The target is a GrpB family protein from Paenibacillus dendritiformis. Its site combines helices bearing aromatic and aliphatic side chains with strands and loops rich in charged residues.

Target sequence: MNEYSMVAAHDPGWSEEFKEIGTRIRDALQDAALRIDHIGSTAVPGLDAKPIIDIQISVRSFEPLASYRDPLQAIGYLHQAGNPELTKRYFREGPGMRRTHIHVREAGSFAEQFALLFRDYLRVHPEEAARYGAEKRQLAYLLKQDRTRYVEAKEPCIWEMMRRASQWSQDTGWRPGKPDA

Starting minibinder, 71 residues in three helices: MLTEEEMTPEERPRRELREERRMARNWLKRLETGGDERSRQLRAQIEALREIYPNATDEELVYVEVDMMRF

At the start, binder helix 1 runs past target Arg92, Arg99 and Arg147, helix 2 lies against target Trp159, and helix 3 meets a nonpolar surface including target Phe110, Phe114 and Ile158. All structures and binding changes here are computed, not measured.

Round 1 tries D67A/M69G, which is expected to bind the target far less tightly than the starting design. Binder Asp67 forms salt bridges with target Lys88 and Arg105, while binder Met69 nestles among target Val151, Glu155, Ile158 and Trp159. The variant has no reliable placement. Stripping both charge pairing and nonpolar bulk from helix 3 is a likely cause, though the two effects cannot be separated.

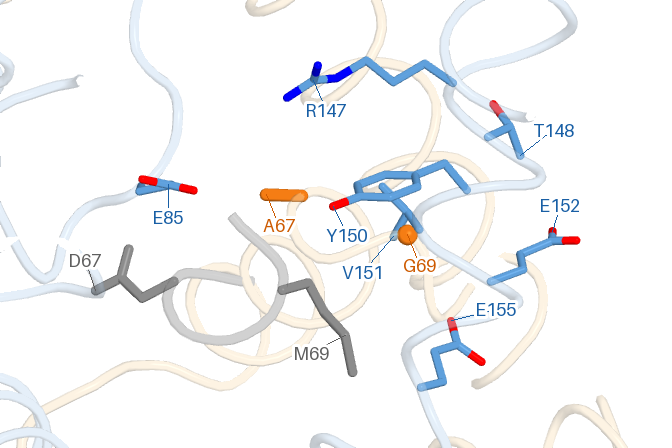
M69G and D67A on the earlier pose near target Glu85, Val151 and Glu155, with old side chains gray, new ones orange and target residues blue. These views use one predicted model apiece and draw its polar contacts as dashes; only those that persist from model to model count as bonds in the text.

In round 2, P9L/E20L/Y53L is predicted to bind much less strongly. Binder Pro9 has no lasting contact, but Glu20 bonds to target Tyr90 and Arg92, and the binder's loop residue Tyr53 rests on target Phe110 and Phe114 while hydrogen-bonding to Ser166. Leucine can supply none of these polar links, which may explain why no dependable pose emerges.

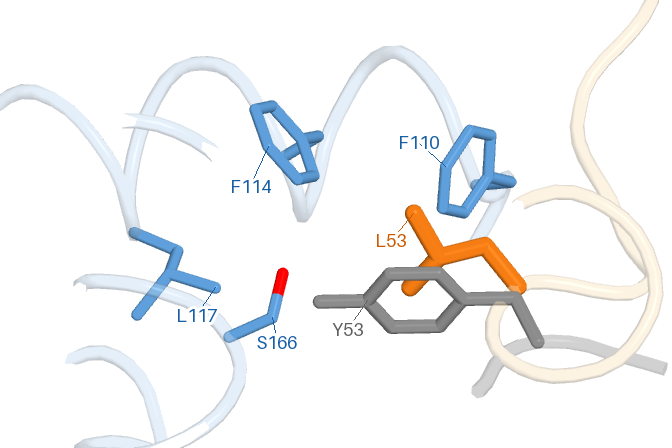
Y53L overlaid on the earlier pose, beside target Phe110, Phe114 and Ser166.

Round 3 brings mutant Q41K/A56F; predicted binding is sharply diminished. Binder Gln41 lies against target Trp159, and Ala56, in a binder loop, touches target Phe110. Phenylalanine may be too large for that space, or lysine may suit helix 2 poorly, but the variant's position is too uncertain to tell.

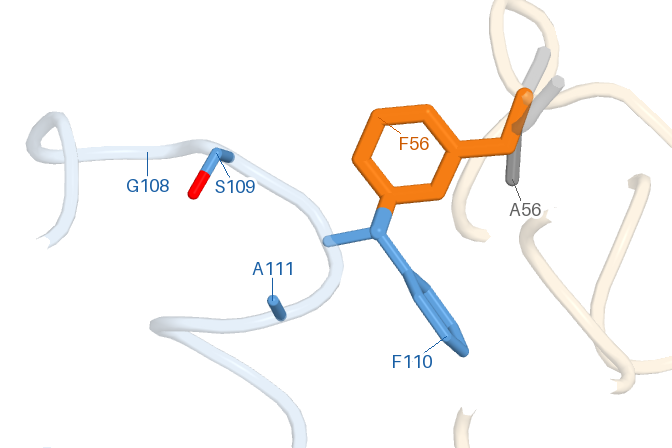
A56F beside target Ser109, Phe110 and Ala111.

For E20R/R25K/E60Y, in round 4, computed binding is far lower. Binder Arg25 and Glu60 originally touch target Pro84 and Phe110, respectively. Reversing the charge of binder Glu20 would turn its attraction to target Arg92 into repulsion, a plausible contributor, although there is no trustworthy new pose to confirm it.

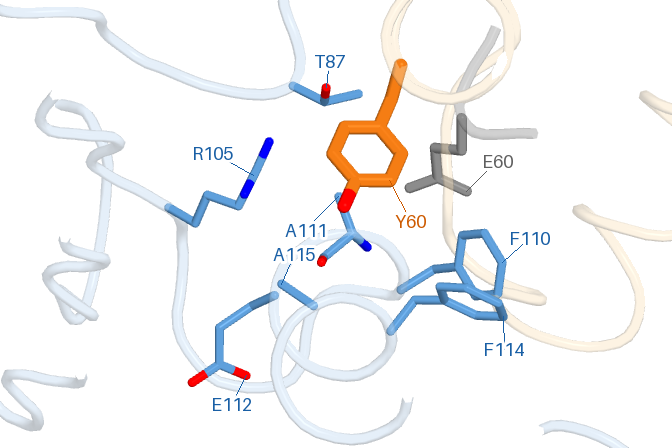
E60Y superposed on the earlier pose, near target Thr87, Arg105 and Phe110.

The E19Q/Q45F variant of round 5 is expected to bind about as well as the current lead, still the starting design. Binder Gln19 gives up the salt bridge to target Arg147. Binder Phe45 loses a hydrogen bond to target Arg163 but spreads across Trp159, Met162 and Arg163. Added packing may offset the polar losses, or neither may matter much. The replacements are not kept.

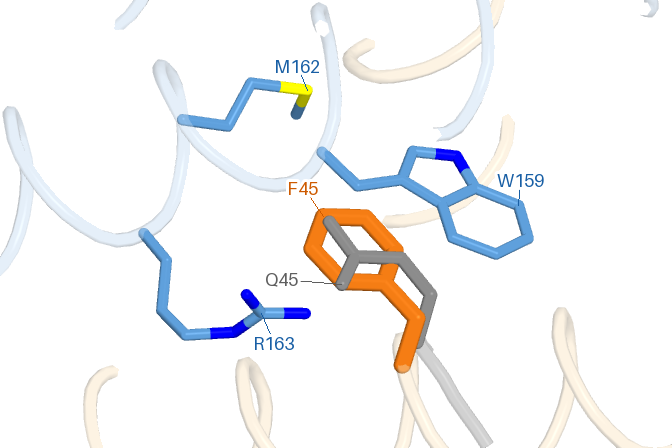
Q45F with target Trp159, Met162 and Arg163.

Round 6 tests A24S/M68F/M69W, which is predicted to bind far less strongly. Binder Ala24 touches target Glu85, Met68 fits against target Phe114, Phe118 and Met162, and Met69 occupies the neighbouring patch. The variant finds no convincing pose. Rigid rings may fail to fit where flexible methionines do, though the serine could also contribute.

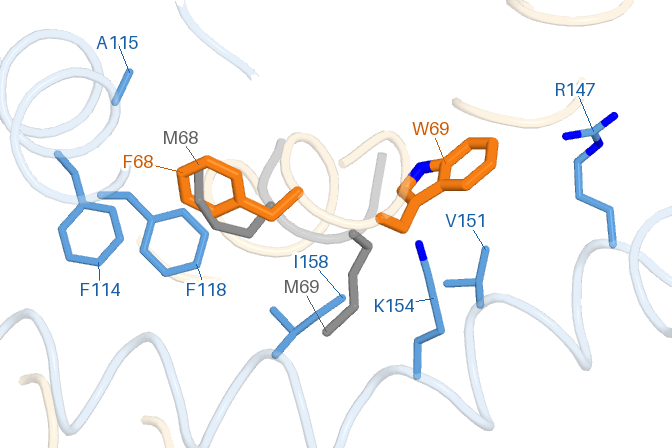
M69W and M68F among target Phe114, Phe118, Val151 and Ile158.

Round 7 gives mutant E16W/R21I/I52T; modelled binding is greatly diminished. Binder Glu16 pairs with target Arg92 and Arg99, Arg21 leans on target Gly82 and Pro84, and Ile52 meets target Ser166. The new contacts cannot be established, but removing an acid from beside the target's arginines is one reasonable explanation.

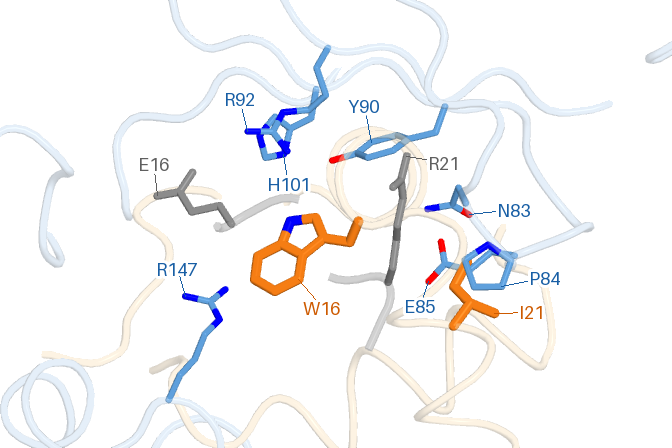
E16W and R21I placed on the earlier pose, near target Pro84, Tyr90 and Arg92.

For R21L/M69Y, in round 8, expected binding is much lower, again without a settled pose. Leucine alters the binder's contact with target Gly82 and Pro84, while tyrosine puts a broad ring where methionine fits between target Val151 and Ile158. As in round 6, crowding is plausible but is not tested alone.

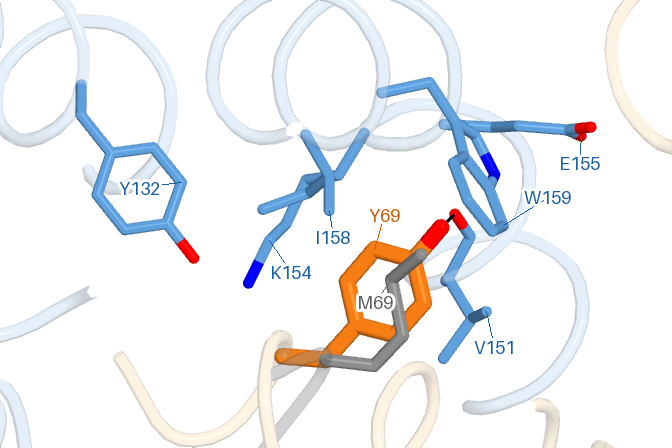
M69Y surrounded by target Val151, Lys154, Glu155, Ile158 and Trp159.

In round 9, Y63H/M68Q is expected to bind less tightly than the current lead. Binder Tyr63 hydrogen-bonds to the backbone of target Pro84 and rests on Glu85, whereas histidine only grazes target Thr87. Binder Gln68 keeps target Phe118 and reaches Ile158, but leaves Phe114 and Met162. The lost hydrogen bond and an amide in oily surroundings may outweigh new salt bridges elsewhere.

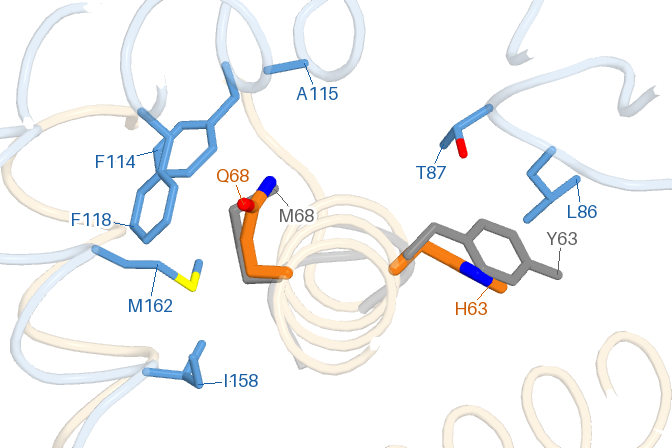
M68Q and Y63H with target Thr87, Phe114, Phe118 and Ile158.

The W27N/M69L variant of round 10 is predicted to bind more strongly, and it becomes the current lead. Where binder Trp27 simply lies against target Glu155, asparagine donates a hydrogen bond. Binder Leu69 loses target Trp159 but retains Val151, Glu155, Ile158 and the backbone hydrogen bond to Lys154. Leucine may fill this patch with less flexibility to surrender than methionine, though either replacement could supply the gain.

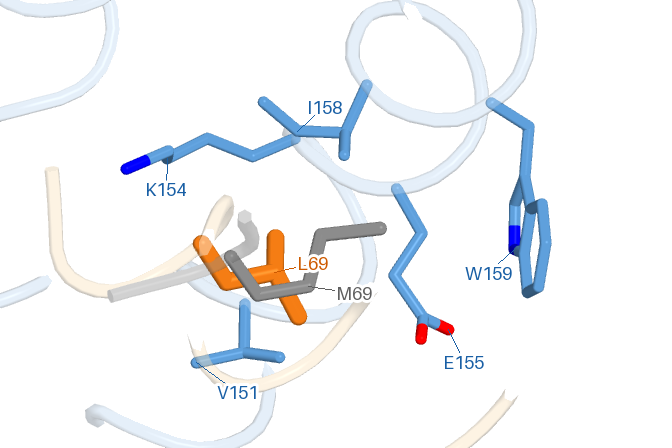
M69L against target Val151, Lys154, Glu155 and Ile158.

Round 11 makes mutant E4S/Y53L from the new lead; predicted binding is severely diminished, with no credible placement. Binder Glu4 only brushes the target, whereas Tyr53 still covers target Phe110 and Phe114 and bonds to Ser166. Together with round 2, this points to the loss of tyrosine, although Y53L has company both times.

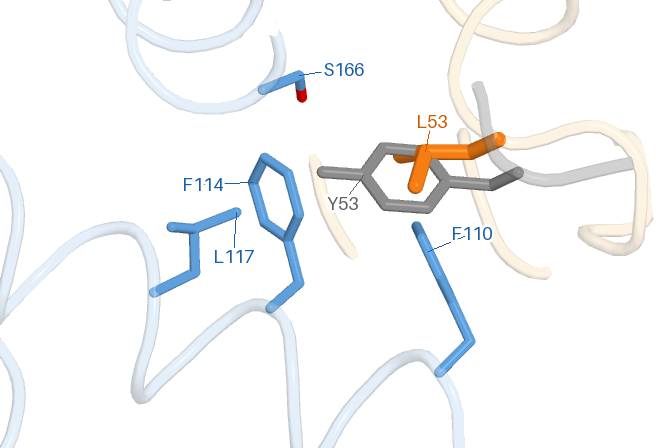
Y53L near target Phe110, Phe114, Leu117 and Ser166.

For P13V/Q45V/V64F, in round 12, computed binding is higher, and all three replacements join the current lead. Binder Val13 adds target Gln80 to proline's contact with Arg92, and binder Val45 stays on target Trp159. Binder Phe64 keeps target Phe110 and Ala111, leaves Phe114 and reaches Glu85 and Thr87. The binder also shifts, bringing its Pro9 onto target Gly94 and Pro95. The ring's wider reach may help, but the credit belongs to the set.

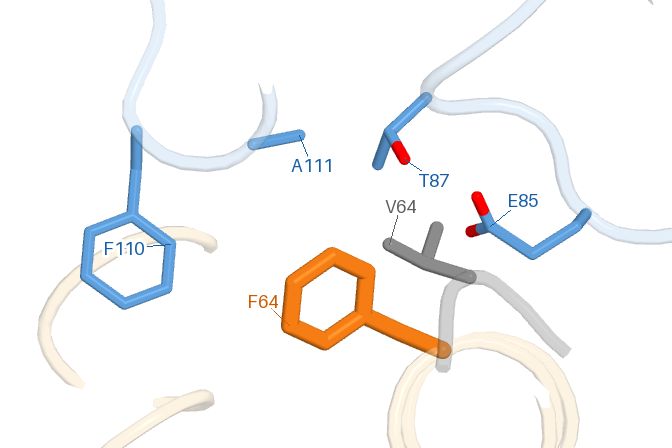
V64F with target Glu85, Thr87, Phe110 and Ala111, the old binder overlaid on the new pose.

In round 13, R12L/E20Q/L69P is expected to bind far less tightly than the current lead. Binder Arg12 pairs with target Glu93, while Glu20 by now hardly reaches the target. Binder Leu69 still sits against target Val151 and Ile158, with its backbone bonded to Lys154. No clear pose results. Proline could distort the end of helix 3, and the missing salt bridge may add to the cost.

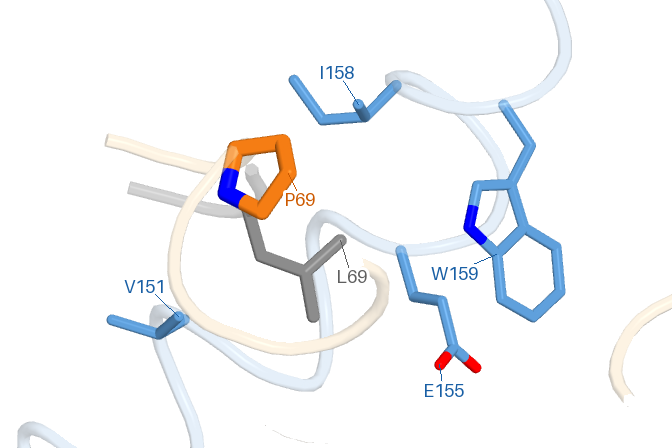
L69P set on the earlier pose, beside target Val151, Glu155, Ile158 and Trp159.

Round 14 tries N26V/Q41Y/Y63V, which is predicted to bind less strongly. Binder Val26 cannot keep asparagine's hydrogen bond to target Glu152. Binder Tyr41 meets target Trp159 more fully than glutamine does, and binder Val63 still touches target Pro84. The lost bond or the smaller side chain at position 63 may outweigh the added aromatic contact.

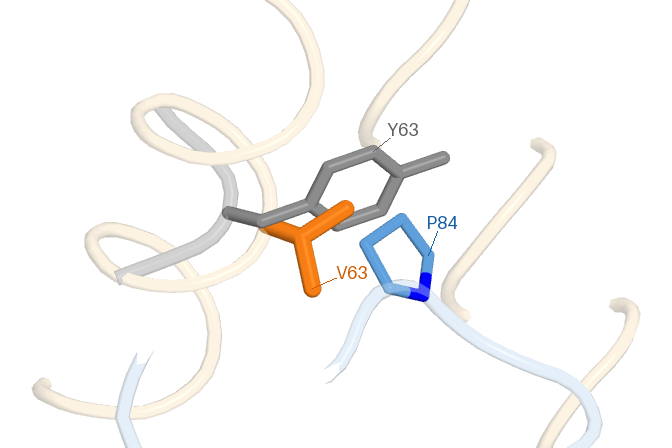
Y63V next to target Pro84.

Round 15 brings mutant V13E/E16W/L42Y; modelled binding is greatly diminished. Binder Glu13 gains a salt bridge to target Arg92, and position 42 skims target Glu155 before and after. Binder Trp16 exchanges salt bridges with target Arg92 and Arg99 for packing against Arg92, His101 and Arg147. Echoing round 7, this suggests that an acid at position 16 matters, and that one a helical turn away is no substitute.

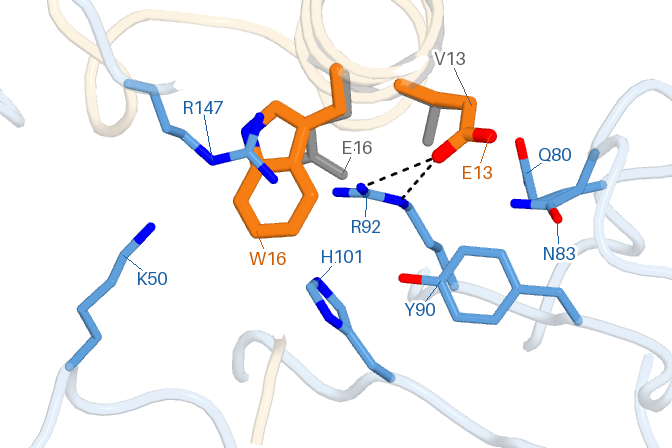
E16W and V13E with target Gln80, Arg92, His101 and Arg147.

For P9Y/F64Q, in round 16, expected binding is lower. Binder Tyr9 leaves proline's place on target Gly94 and Pro95 and makes only glancing contacts. Binder Gln64 keeps target Phe110 and Ala111 but trades Glu85 and Thr87 for Phe114. The pose moves, and salt bridges from binder Glu4 to target Arg99 and from binder Arg12 to target Glu93 disappear. Poorer nonpolar fit at either replaced position could be responsible.

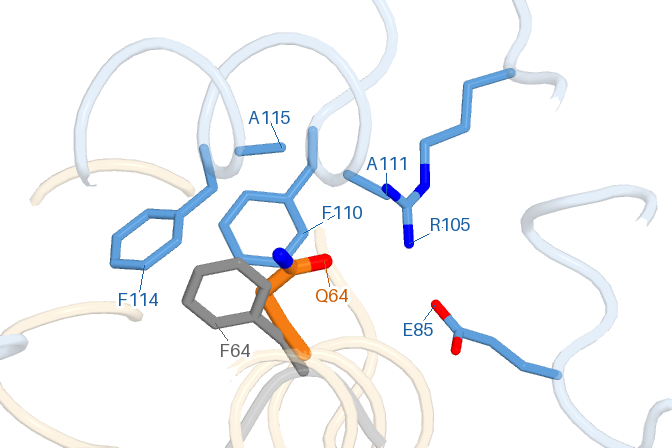
F64Q near target Glu85, Phe110, Ala111 and Phe114, with the old binder superposed on the new pose.

The best design overall is the round 12 lead, P13V/W27N/Q45V/V64F/M69L relative to the start, and it is predicted to bind far more strongly than the starting design.

Final sequence: MLTEEEMTPEERVRRELREERRMARNNLKRLETGGDERSRQLRAVIEALREIYPNATDEELVYFEVDMLRF

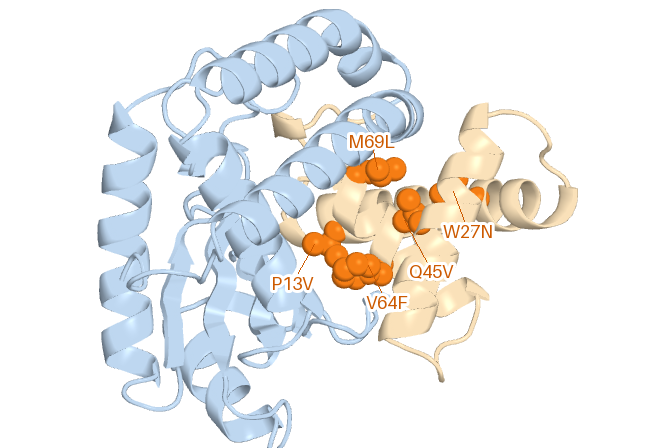
The final complex, with the target pale blue, the binder pale orange and side chains that differ from the start as orange spheres.

The predictions favor a binder with a nonpolar face on helix 3: Phe64 over target Phe110 and Ala111, Met68 against target Phe114 and Trp159, and a medium-sized aliphatic residue, Leu69, by target Val151 and Ile158. Binder Tyr53 adds a ring beside target Phe110, while valines at binder positions 13 and 45 meet target Gln80 and Trp159, respectively.

Around this core, they favor complementary polar groups: binder Glu16 facing target Arg92 and Arg99, binder Asp67 facing target Lys88 and Arg105, and binder Asn26 bonding to target Glu152. Binder Asn27 is carried forward too, although its hydrogen bond is absent from the final interface.

They disfavor variants with glycine, proline or a large aromatic at binder position 69, phenylalanine or glutamine at 68, glutamine at 64, histidine or valine at 63, leucine at 53 or tryptophan at 16. Every variant lacking binder Glu20 also fares poorly, though its slight contact in the final pose does not explain why. Because each round combines replacements, these preferences remain inferences, best supported where a pattern recurs.